# Designing a minibinder against a Gammaproteobacteria thioesterase

The target is a thioesterase family protein from a Gammaproteobacteria bacterium.

Target sequence: MHDHSAARNGIHVSTLRVVPEWLDYNGHMNVAYYSLAFDVAGENFVKELGMGEDYTARTRNSWMVVEAHITYQNEARLDEELRISSRALAASPKAAHLYQEMYRGEELLATQEQLVLHVSLETRRSSPFEAEVYANLEAAIGKQAHLAVPEWVGRTIGIRKKD

Starting binder: MYRYTANVEFYKWSGKRKRFVFIDERPVTIIKPTDDVSLAWSMYFQEVETDADEIVVNDWDQEKL

Predicted structure:
């Protein structure tokens, strides 16, 4: 019996290679391109939820990142393949809490946690998700709700000692 | 072993445009010895003959064989 639990886990995946333009003079991926790679993966994820260019053209709605927290665990180098997973942790009628991980093989390279806000381009204010998009978002959240909360979610920047 | 199916999009990085540009899209079926969907498609990307710098894996399903 097959099980589509992984497809129903609310996790979107993509894989990309570090290209020469992304390197600093030390041969490591520039920190700005970690953010770009996460953005590219995130855009592909939200297109699967029914948002993206076509959605914006049709509805004059979009979304904005209003807060992001990135952890950098290990460096990436030329020709390395970065596998990025994206999932929605929670949502309200106007906002979503997204989480992404970037791996090389089995090694975690970086994480990104974001708060995004649905926005009307007509009013330039936050607005509720369209019903179908919100339903897709809630379904994606539900499909991953059984997974442990990632260690990096909700952490604040600071010097951690013992606890 | 796990069977994966997906609609896979292929993109090439354009330094001129500062973005990934679409080059191809097709349904793909693979069999890999891992239940980690991201790792499975990474293995596929390493094996497939392509000029792409990125693949995007849409509508994927996983079945244990």
């Amino acid at each position: 019996m097959h099980d589509h639990s992984a497809a129903r886990n609310g996790i979107h995946v993509s894989t990309l290679r570090v290209v020469p333009e992304w390197l600093d003079y030390n041969g490591h991926m520039n920190v700005a391109y970690y953010s770009l790679a996460f953005d590219v993966a995130g855009e592909n994820f939200v297109k699967e939820l029914g948002m993206g260019e076509d959605y914006t053209a049709r509805t004059r709605n979009s979304w904005m990142v209003v807060e992001a927290h990135i952890t950098y665990q290990n460096e990436a180098r030329l020709d390395e393949e970065l596998r990025i997973s994206s999932r929605a942790l929670a949502a309200s009628p106007k906002a979503a809490h997204l989480y992404q991980e970037m791996y090389r093989g089995e090694e975690l390279l970086a994480t990104q946690e974001q708060l995004v806000l649905h926005v009307s381009l007509e009013t330039r204010r936050s607005s509720p998700f369209e019903a179908e998009v919100y339903a897709n978002l809630e379904a994606a959240i539900g499909k991953q709700a059984h997974l442990a909360v990632p260690e990096w979610v909700g952490r604040t920047i600071g010097i951690r000692k013992k606890d | 072993m796990y069977r994966y199916t997906a609609n896979v999009e292929f993109y090439k990085w354009s330094g001129k445009r500062k973005r990934f540009v679409f080059i191809d899209e097709r349904p793909v079926t693979i069999i890999k010895p891992t239940d980690d969907v991201s790792l499975a498609w990474s293995m596929y990307f390493q094996e497939v003959e392509t000029d792409a710098d990125e693949i995007v894996v849409n509508d994927w399903d996983q079945e244990k064989l």

All structures and changes in binding described here are computer predictions, with no laboratory measurement behind them.

## The binder's third strand and helix

Problem: The starting binder is the first template. What happens when Glu54 changes to Tyr and Asn58 to Leu in its third strand, along with Trp60 to Tyr in the following loop?

Solution: Predicted binding is reduced, and the variant cannot be placed reliably. In the template, Glu54 rests on target Leu16, while Asn58 and Trp60 hydrogen-bond to target His12 and the Ile11 backbone. Leucine cannot make Asn58's side-chain bond, but no single mutation can be blamed.

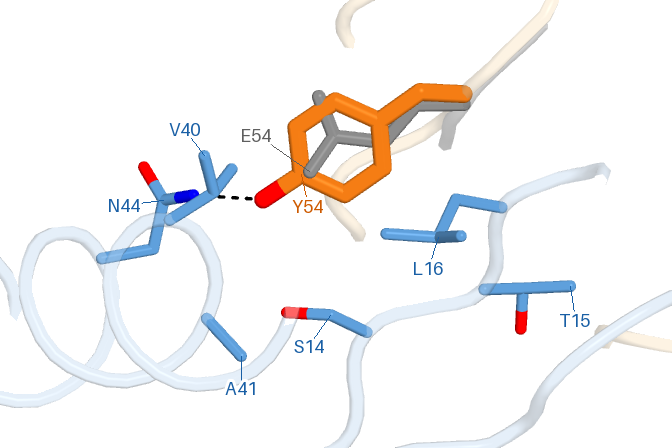
Glu54 to Tyr near target Leu16, Val40 and Asn44, with the old side chain gray, the new one orange and target residues blue. Dashes in these pictures mark polar contacts in a single prediction; the text counts only contacts that most of the models share.

Problem: How does Ser38 to Leu, in the binder's helix, fare?

Solution: It reduces predicted binding. Both side chains touch target Val13 and Arg83, but only serine hydrogen-bonds to Arg83. The small hydroxyl seems more useful here than hydrophobic bulk.

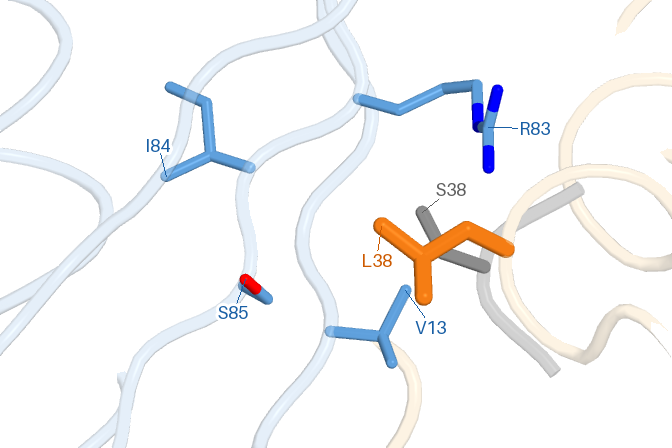
Ser38 to Leu beside target Val13 and Arg83.

Problem: One helical turn along, what does Ser42 to Tyr do?

Solution: Predicted binding is greatly improved, and this variant becomes the template. Serine only hydrogen-bonds to target Glu81. Tyrosine lies against target Glu81, Leu82, Arg83 and Gly105 and bonds to the backbones of Glu81 and Gly105. A broad ring with a polar tip probably suits this site by covering surface while satisfying backbone groups. Binder Leu39 also gains contact with target Arg83 and Glu106.

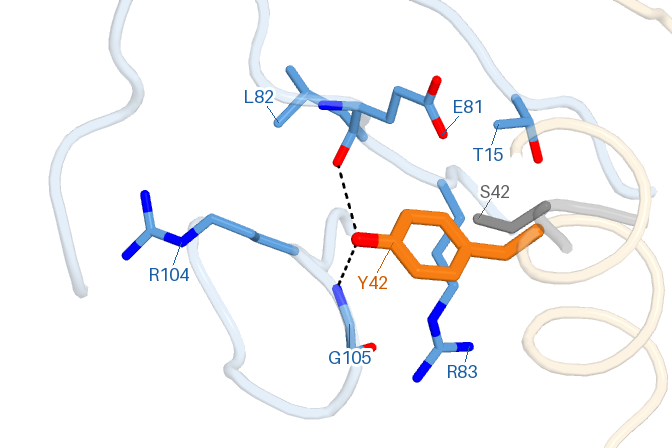
Ser42 to Tyr among target Glu81, Leu82, Arg83 and Gly105.

## Around target Arg83

Problem: What follows from Asp36 to Glu, in the loop before the binder's helix?

Solution: Predicted binding is reduced. Either acid forms a salt bridge with target Arg83, though the variant loses a backbone hydrogen bond between binder Val57 and target His12. The longer side chain may fit less well; the local contacts offer no clear explanation.

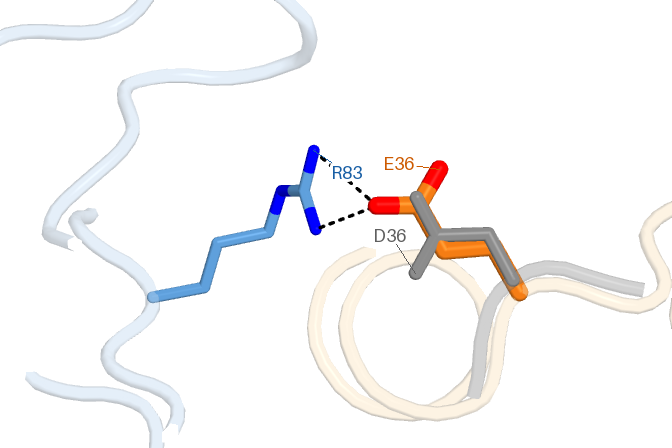
Asp36 to Glu beside target Arg83.

Problem: What if the binder takes Leu39 to His and Tyr42 to Glu in the helix, plus Ile55 to Gln in the third strand?

Solution: Predicted binding is sharply reduced. Glu42 forms a salt bridge with target Arg83 but gives up the ring's packing on Glu81 and Leu82, and binder Asp36 loses its own bridge. His39 only grazes the target residues that leucine rested on. Gln55 adds a hydrogen bond to target Thr15. Together, the new polar contacts apparently cannot replace the lost packing.

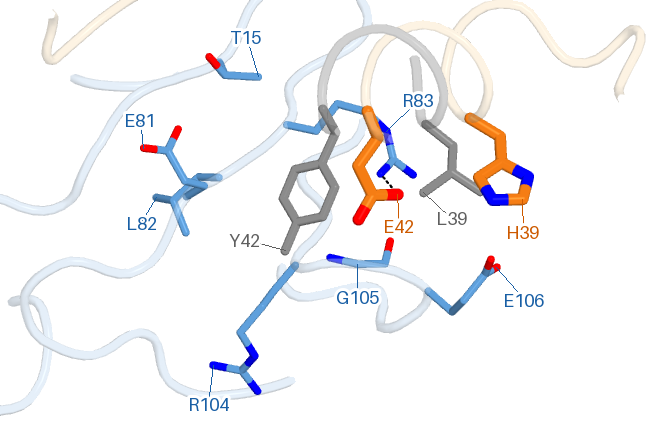
Tyr42 to Glu and Leu39 to His near target Glu81, Arg83, Gly105 and Glu106.

Problem: How does the binder respond to Asp36 to Gln with Leu39 to Met?

Solution: The pair greatly reduces predicted binding and leaves the pose uncertain. Neutral glutamine cannot form aspartate's salt bridge with target Arg83, and flexible methionine replaces a leucine resting on that same arginine. Either could contribute.

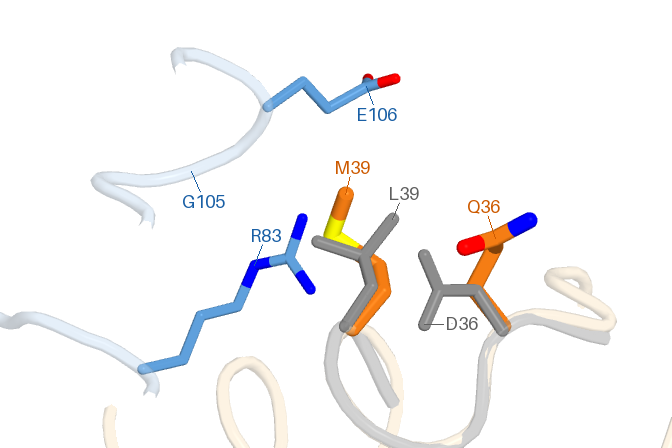
Leu39 to Met and Asp36 to Gln, laid onto the template's pose near target Arg83 and Glu106.

## Around target Arg17 and Glu21

Problem: What comes of Ala52 to Val, in the loop before the binder's third strand?

Solution: Predicted binding is essentially unchanged, so the template stays. Both residues hydrogen-bond to target Arg17 through their own backbone, which probably makes the side chain unimportant.

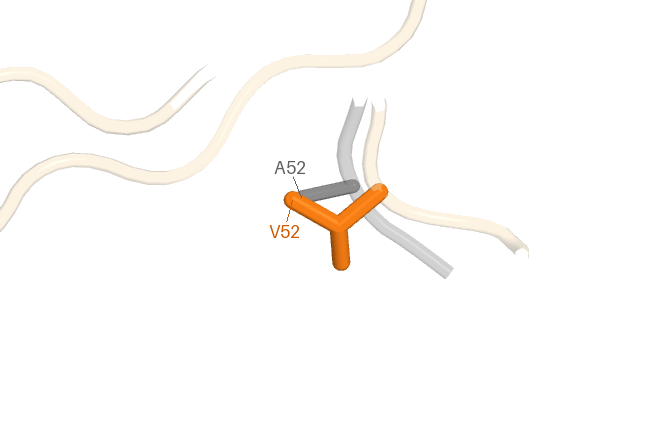
Ala52 to Val, with no target residue near enough to draw.

Problem: What is the effect of Phe45 to Leu in the binder's helix?

Solution: Predicted binding is reduced. Leucine still touches target Thr15, Leu16, Arg17 and Glu81, and its backbone bonds to Arg17, though binder Val57 loses its bond to target His12. A flat aromatic ring may cover this patch better than a smaller, branched group.

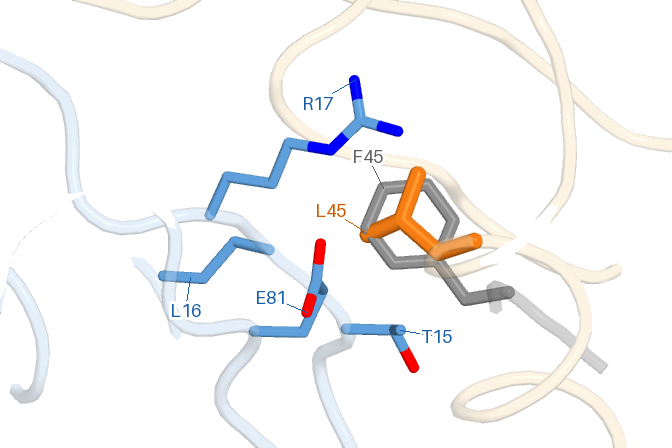
Phe45 to Leu against target Thr15, Leu16, Arg17 and Glu81.

Problem: And Lys18 to Leu, in the binder's second strand?

Solution: This mutation reduces predicted binding substantially. Lysine lies against target Glu21 and forms a salt bridge with it, whereas leucine finds no lasting partner. Binder Val37 and Val57 also lose their packing on target Val13, suggesting that the charge pair helps seat the wider interface.

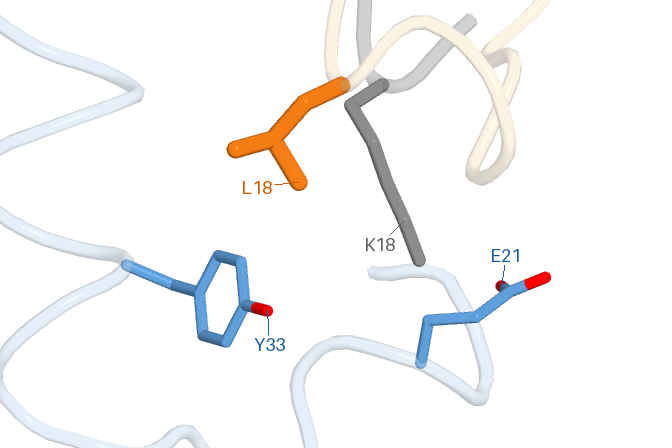
Lys18 to Leu near target Glu21 and Tyr33.

## Across the binding face

Problem: What results from Asn7 to Asp in the binder's first strand, combined with Asp36 to Val?

Solution: Predicted binding is greatly reduced, with no dependable pose. Asn7 only brushes target His2 in the template, while Asp36 pairs with target Arg83. Removing that charge is the likelier cause, although it is not tested alone.

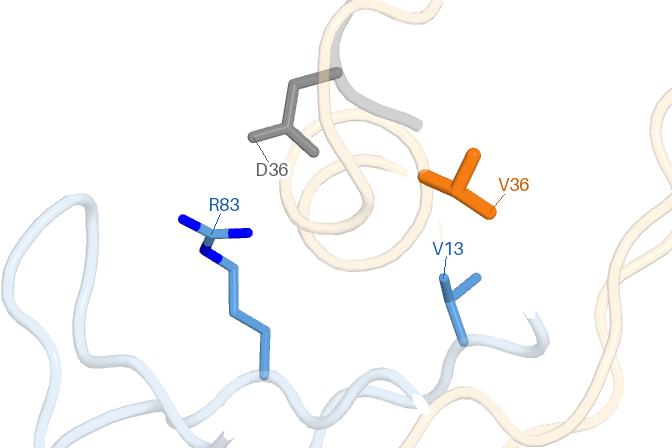
Asp36 to Val, laid onto the template's pose near target Val13 and Arg83.

Problem: Where do Lys18 to His and Phe45 to Asn leave the binder?

Solution: They leave predicted binding much reduced, and the binder shifts position. His18 touches target Tyr33 instead of pairing with Glu21. Asn45 hydrogen-bonds to target Glu81 but abandons Thr15, Leu16 and Arg17. Both losses plausibly matter.

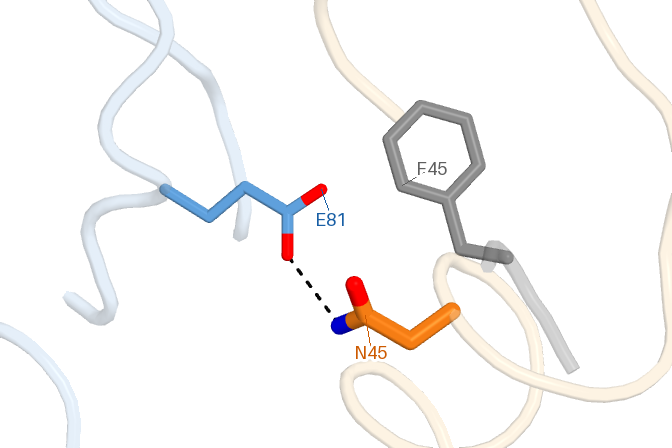
Phe45 to Asn near target Glu81, with the old binder laid onto the new pose.

Problem: What does the binder's Glu54 to Asn do by itself?

Solution: Predicted binding is sharply reduced. Asparagine keeps contact with target Leu16 and even adds a hydrogen bond to the target's Thr15 backbone, so the contacts do not explain the drop. A short polar group may sit poorly beside that hydrophobic leucine.

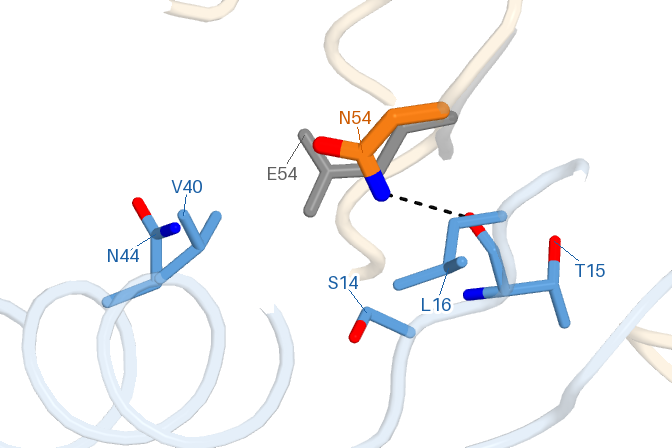
Glu54 to Asn near target Thr15, Leu16 and Val40.

Problem: How does a variant with Asp36 to Thr, Tyr42 to Pro and Asn58 to Gly fare?

Solution: Predicted binding is greatly reduced, and the pose moves. Thr36 and Pro42 hold no persistent contacts, forfeiting the salt bridge to target Arg83 and all of the tyrosine's interactions. Gly58 loses the bond to target His12. Proline may also distort the helix, but the three effects cannot be separated.

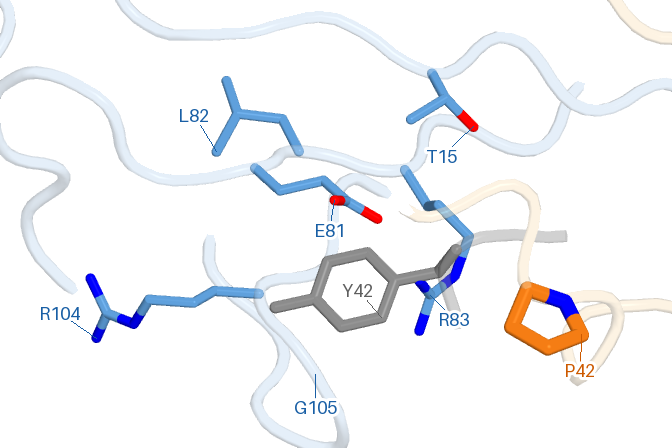
Tyr42 to Pro near target Glu81, Leu82, Arg83 and Gly105.

## Along the target's strand from His12 to Arg17

Problem: What happens when the binder combines Phe45 to Tyr with Glu54 to Tyr?

Solution: Predicted binding is improved, making this the new template. Tyr45 keeps phenylalanine's packing partners. Tyr54 reaches beyond target Leu16 to Ser14, Thr15 and Val40, and hydrogen-bonds to Ser14 and Asn44. That wider coverage may help, though the credit belongs to the pair. Tyr54 also appears in the first variant, so the reduction there may stem from its companions.

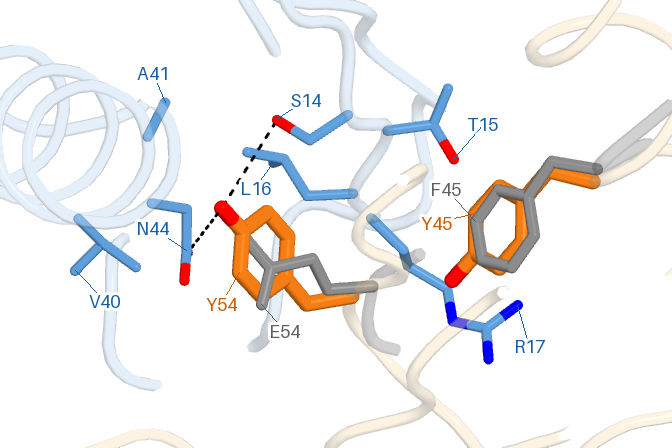
Glu54 to Tyr and Phe45 to Tyr near target Ser14, Leu16, Arg17, Val40 and Asn44.

Problem: What about Lys18 to Phe and Phe20 to Met in the binder's second strand, together with Asn58 to Ser?

Solution: Predicted binding is heavily reduced. Phe18 trades the salt bridge with target Glu21 for contact with Tyr33. Met20 loses target Trp22 and scarcely reaches Val40, while Ser58 loses the bond to target His12. Each mutation gives something up, so the blame cannot be assigned.

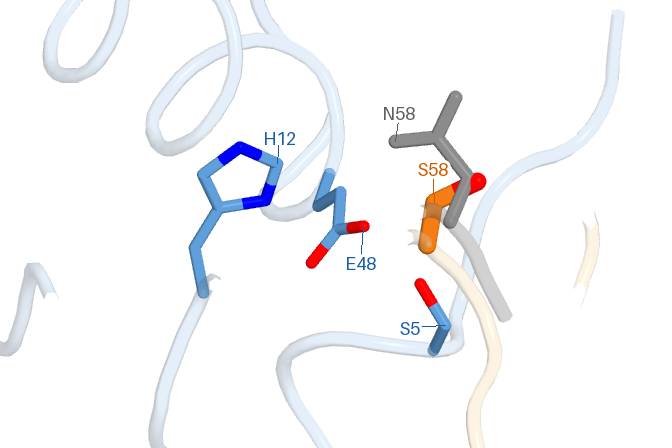
Asn58 to Ser near target Ser5, His12 and Glu48.

Problem: How do Glu49 to Asp, in a binder loop, and Tyr54 to Met and Val56 to Ile, in the third strand, work together?

Solution: They improve predicted binding, and the variant becomes the template. Neither acid at position 49 holds a target contact. Met54 drops tyrosine's hydrogen bonds but stays on target Leu16 and Val40, and Ile56 rests on target Asn44 as valine does. Binder Phe20 gains contact with target Leu36. A better hydrophobic fit is plausible, though no mutation is isolated; tyrosine's bonds at 54 appear dispensable.

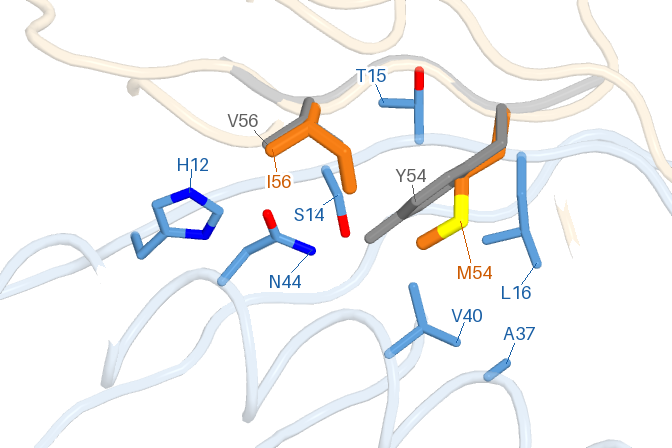
Tyr54 to Met and Val56 to Ile near target Leu16, Val40 and Asn44.

Problem: What does Tyr45 to Gln do in the binder's helix?

Solution: It reduces predicted binding. Glutamine hydrogen-bonds to target Thr15 and the Leu82 backbone, but loses tyrosine's packing on Leu16 and Arg17 and the bond to Arg17 that tyrosine makes in this template. As with leucine here, the result suggests a preference for an aromatic ring.

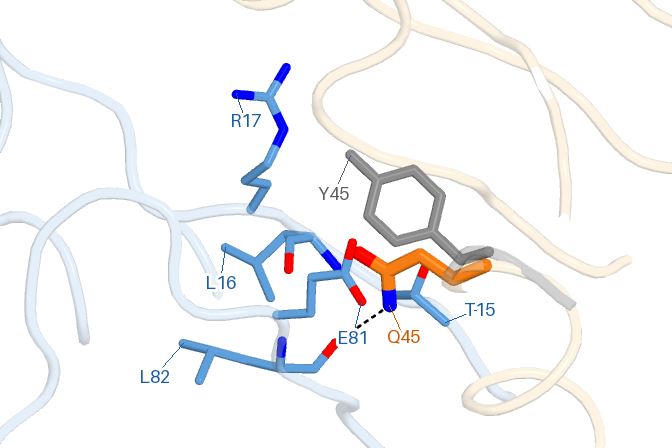
Tyr45 to Gln among target Thr15, Leu16, Arg17, Glu81 and Leu82.

Problem: What follows from Glu9 to Ser in the binder's first strand, with Ile55 to Gln?

Solution: Predicted binding is reduced, although the contacts change little. Ser9 loses a faint touch on target Asn44, and Gln55 keeps the backbone pairing with target Thr15. Isoleucine's stronger preference for strands might matter, but that is conjecture.

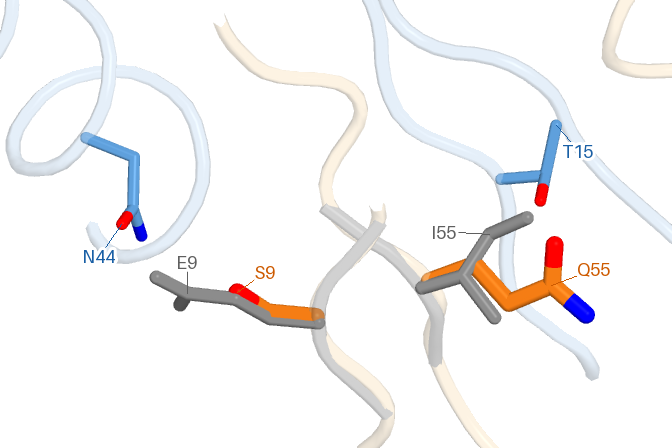
Ile55 to Gln and Glu9 to Ser near target Thr15 and Asn44.

Problem: What is the result of Lys18 to Asn with Met54 to Asp in the binder?

Solution: Predicted binding is greatly reduced, and no trustworthy pose emerges. Asparagine cannot form a salt bridge with target Glu21, and aspartate puts a short, charged group where methionine meets target Leu16 and Val40. Both concerns agree with the earlier single mutations at these positions.

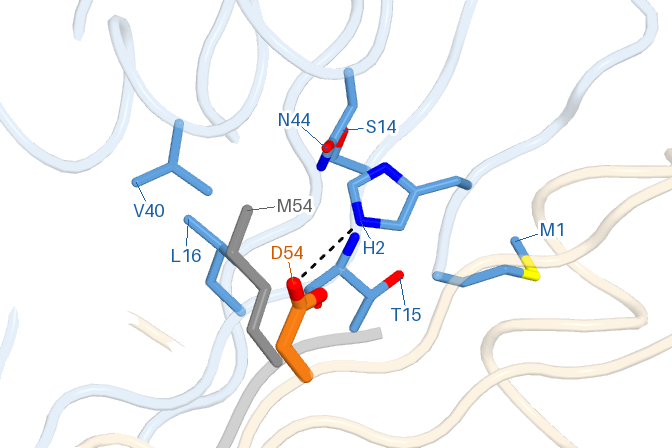
Met54 to Asp near target Leu16, Val40 and Asn44.

## What the target wants from a binder

The best design carries Ser42 to Tyr, Phe45 to Tyr, Glu49 to Asp, Glu54 to Met and Val56 to Ile. Its modelled interface is confident, and predicted binding is greatly improved over the start.

Final binder: MYRYTANVEFYKWSGKRKRFVFIDERPVTIIKPTDDVSLAWYMYYQEVDTDADMIIVNDWDQEKL

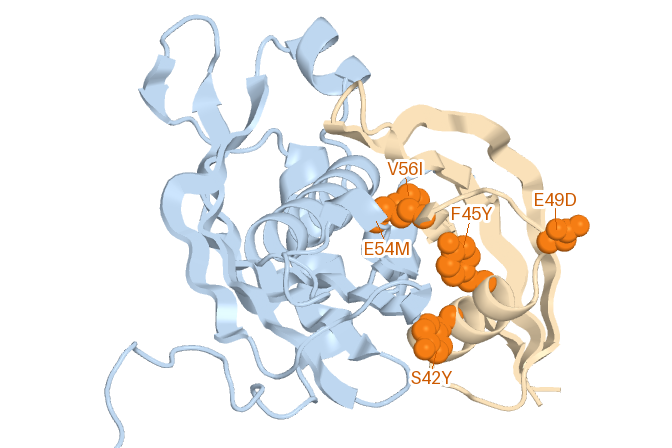
The final complex, with the target pale blue, the binder pale orange and side chains that differ from the start as orange spheres.

The predictions favor a binder strand whose residues 53, 55 and 57 pair, backbone to backbone, with target Arg17, Thr15 and Val13. Beside it, they favor tyrosine at binder position 42 for the site around target Glu81 and Gly105, an aromatic ring at 45, and a large, uncharged side chain such as methionine at 54 over target Leu16 and Val40. Binder Trp13 and Phe20 cover target Trp22 and Leu36, though neither is tested alone.

Among polar binder residues, the predictions favor Lys18 opposite target Glu21 and Ser38 against target Arg83. Asp36 also fares better than every replacement tried, although its salt bridge is not evident in the final model. Asn58, bonded to target His12, is replaced only in combinations, all of which fare worse.

The changes to avoid, by these predictions, are removing the positive charge at 18, putting leucine at 38, placing short polar groups at 54, and trading the rings at 42 or 45 for smaller side chains, even ones that offer new polar contacts.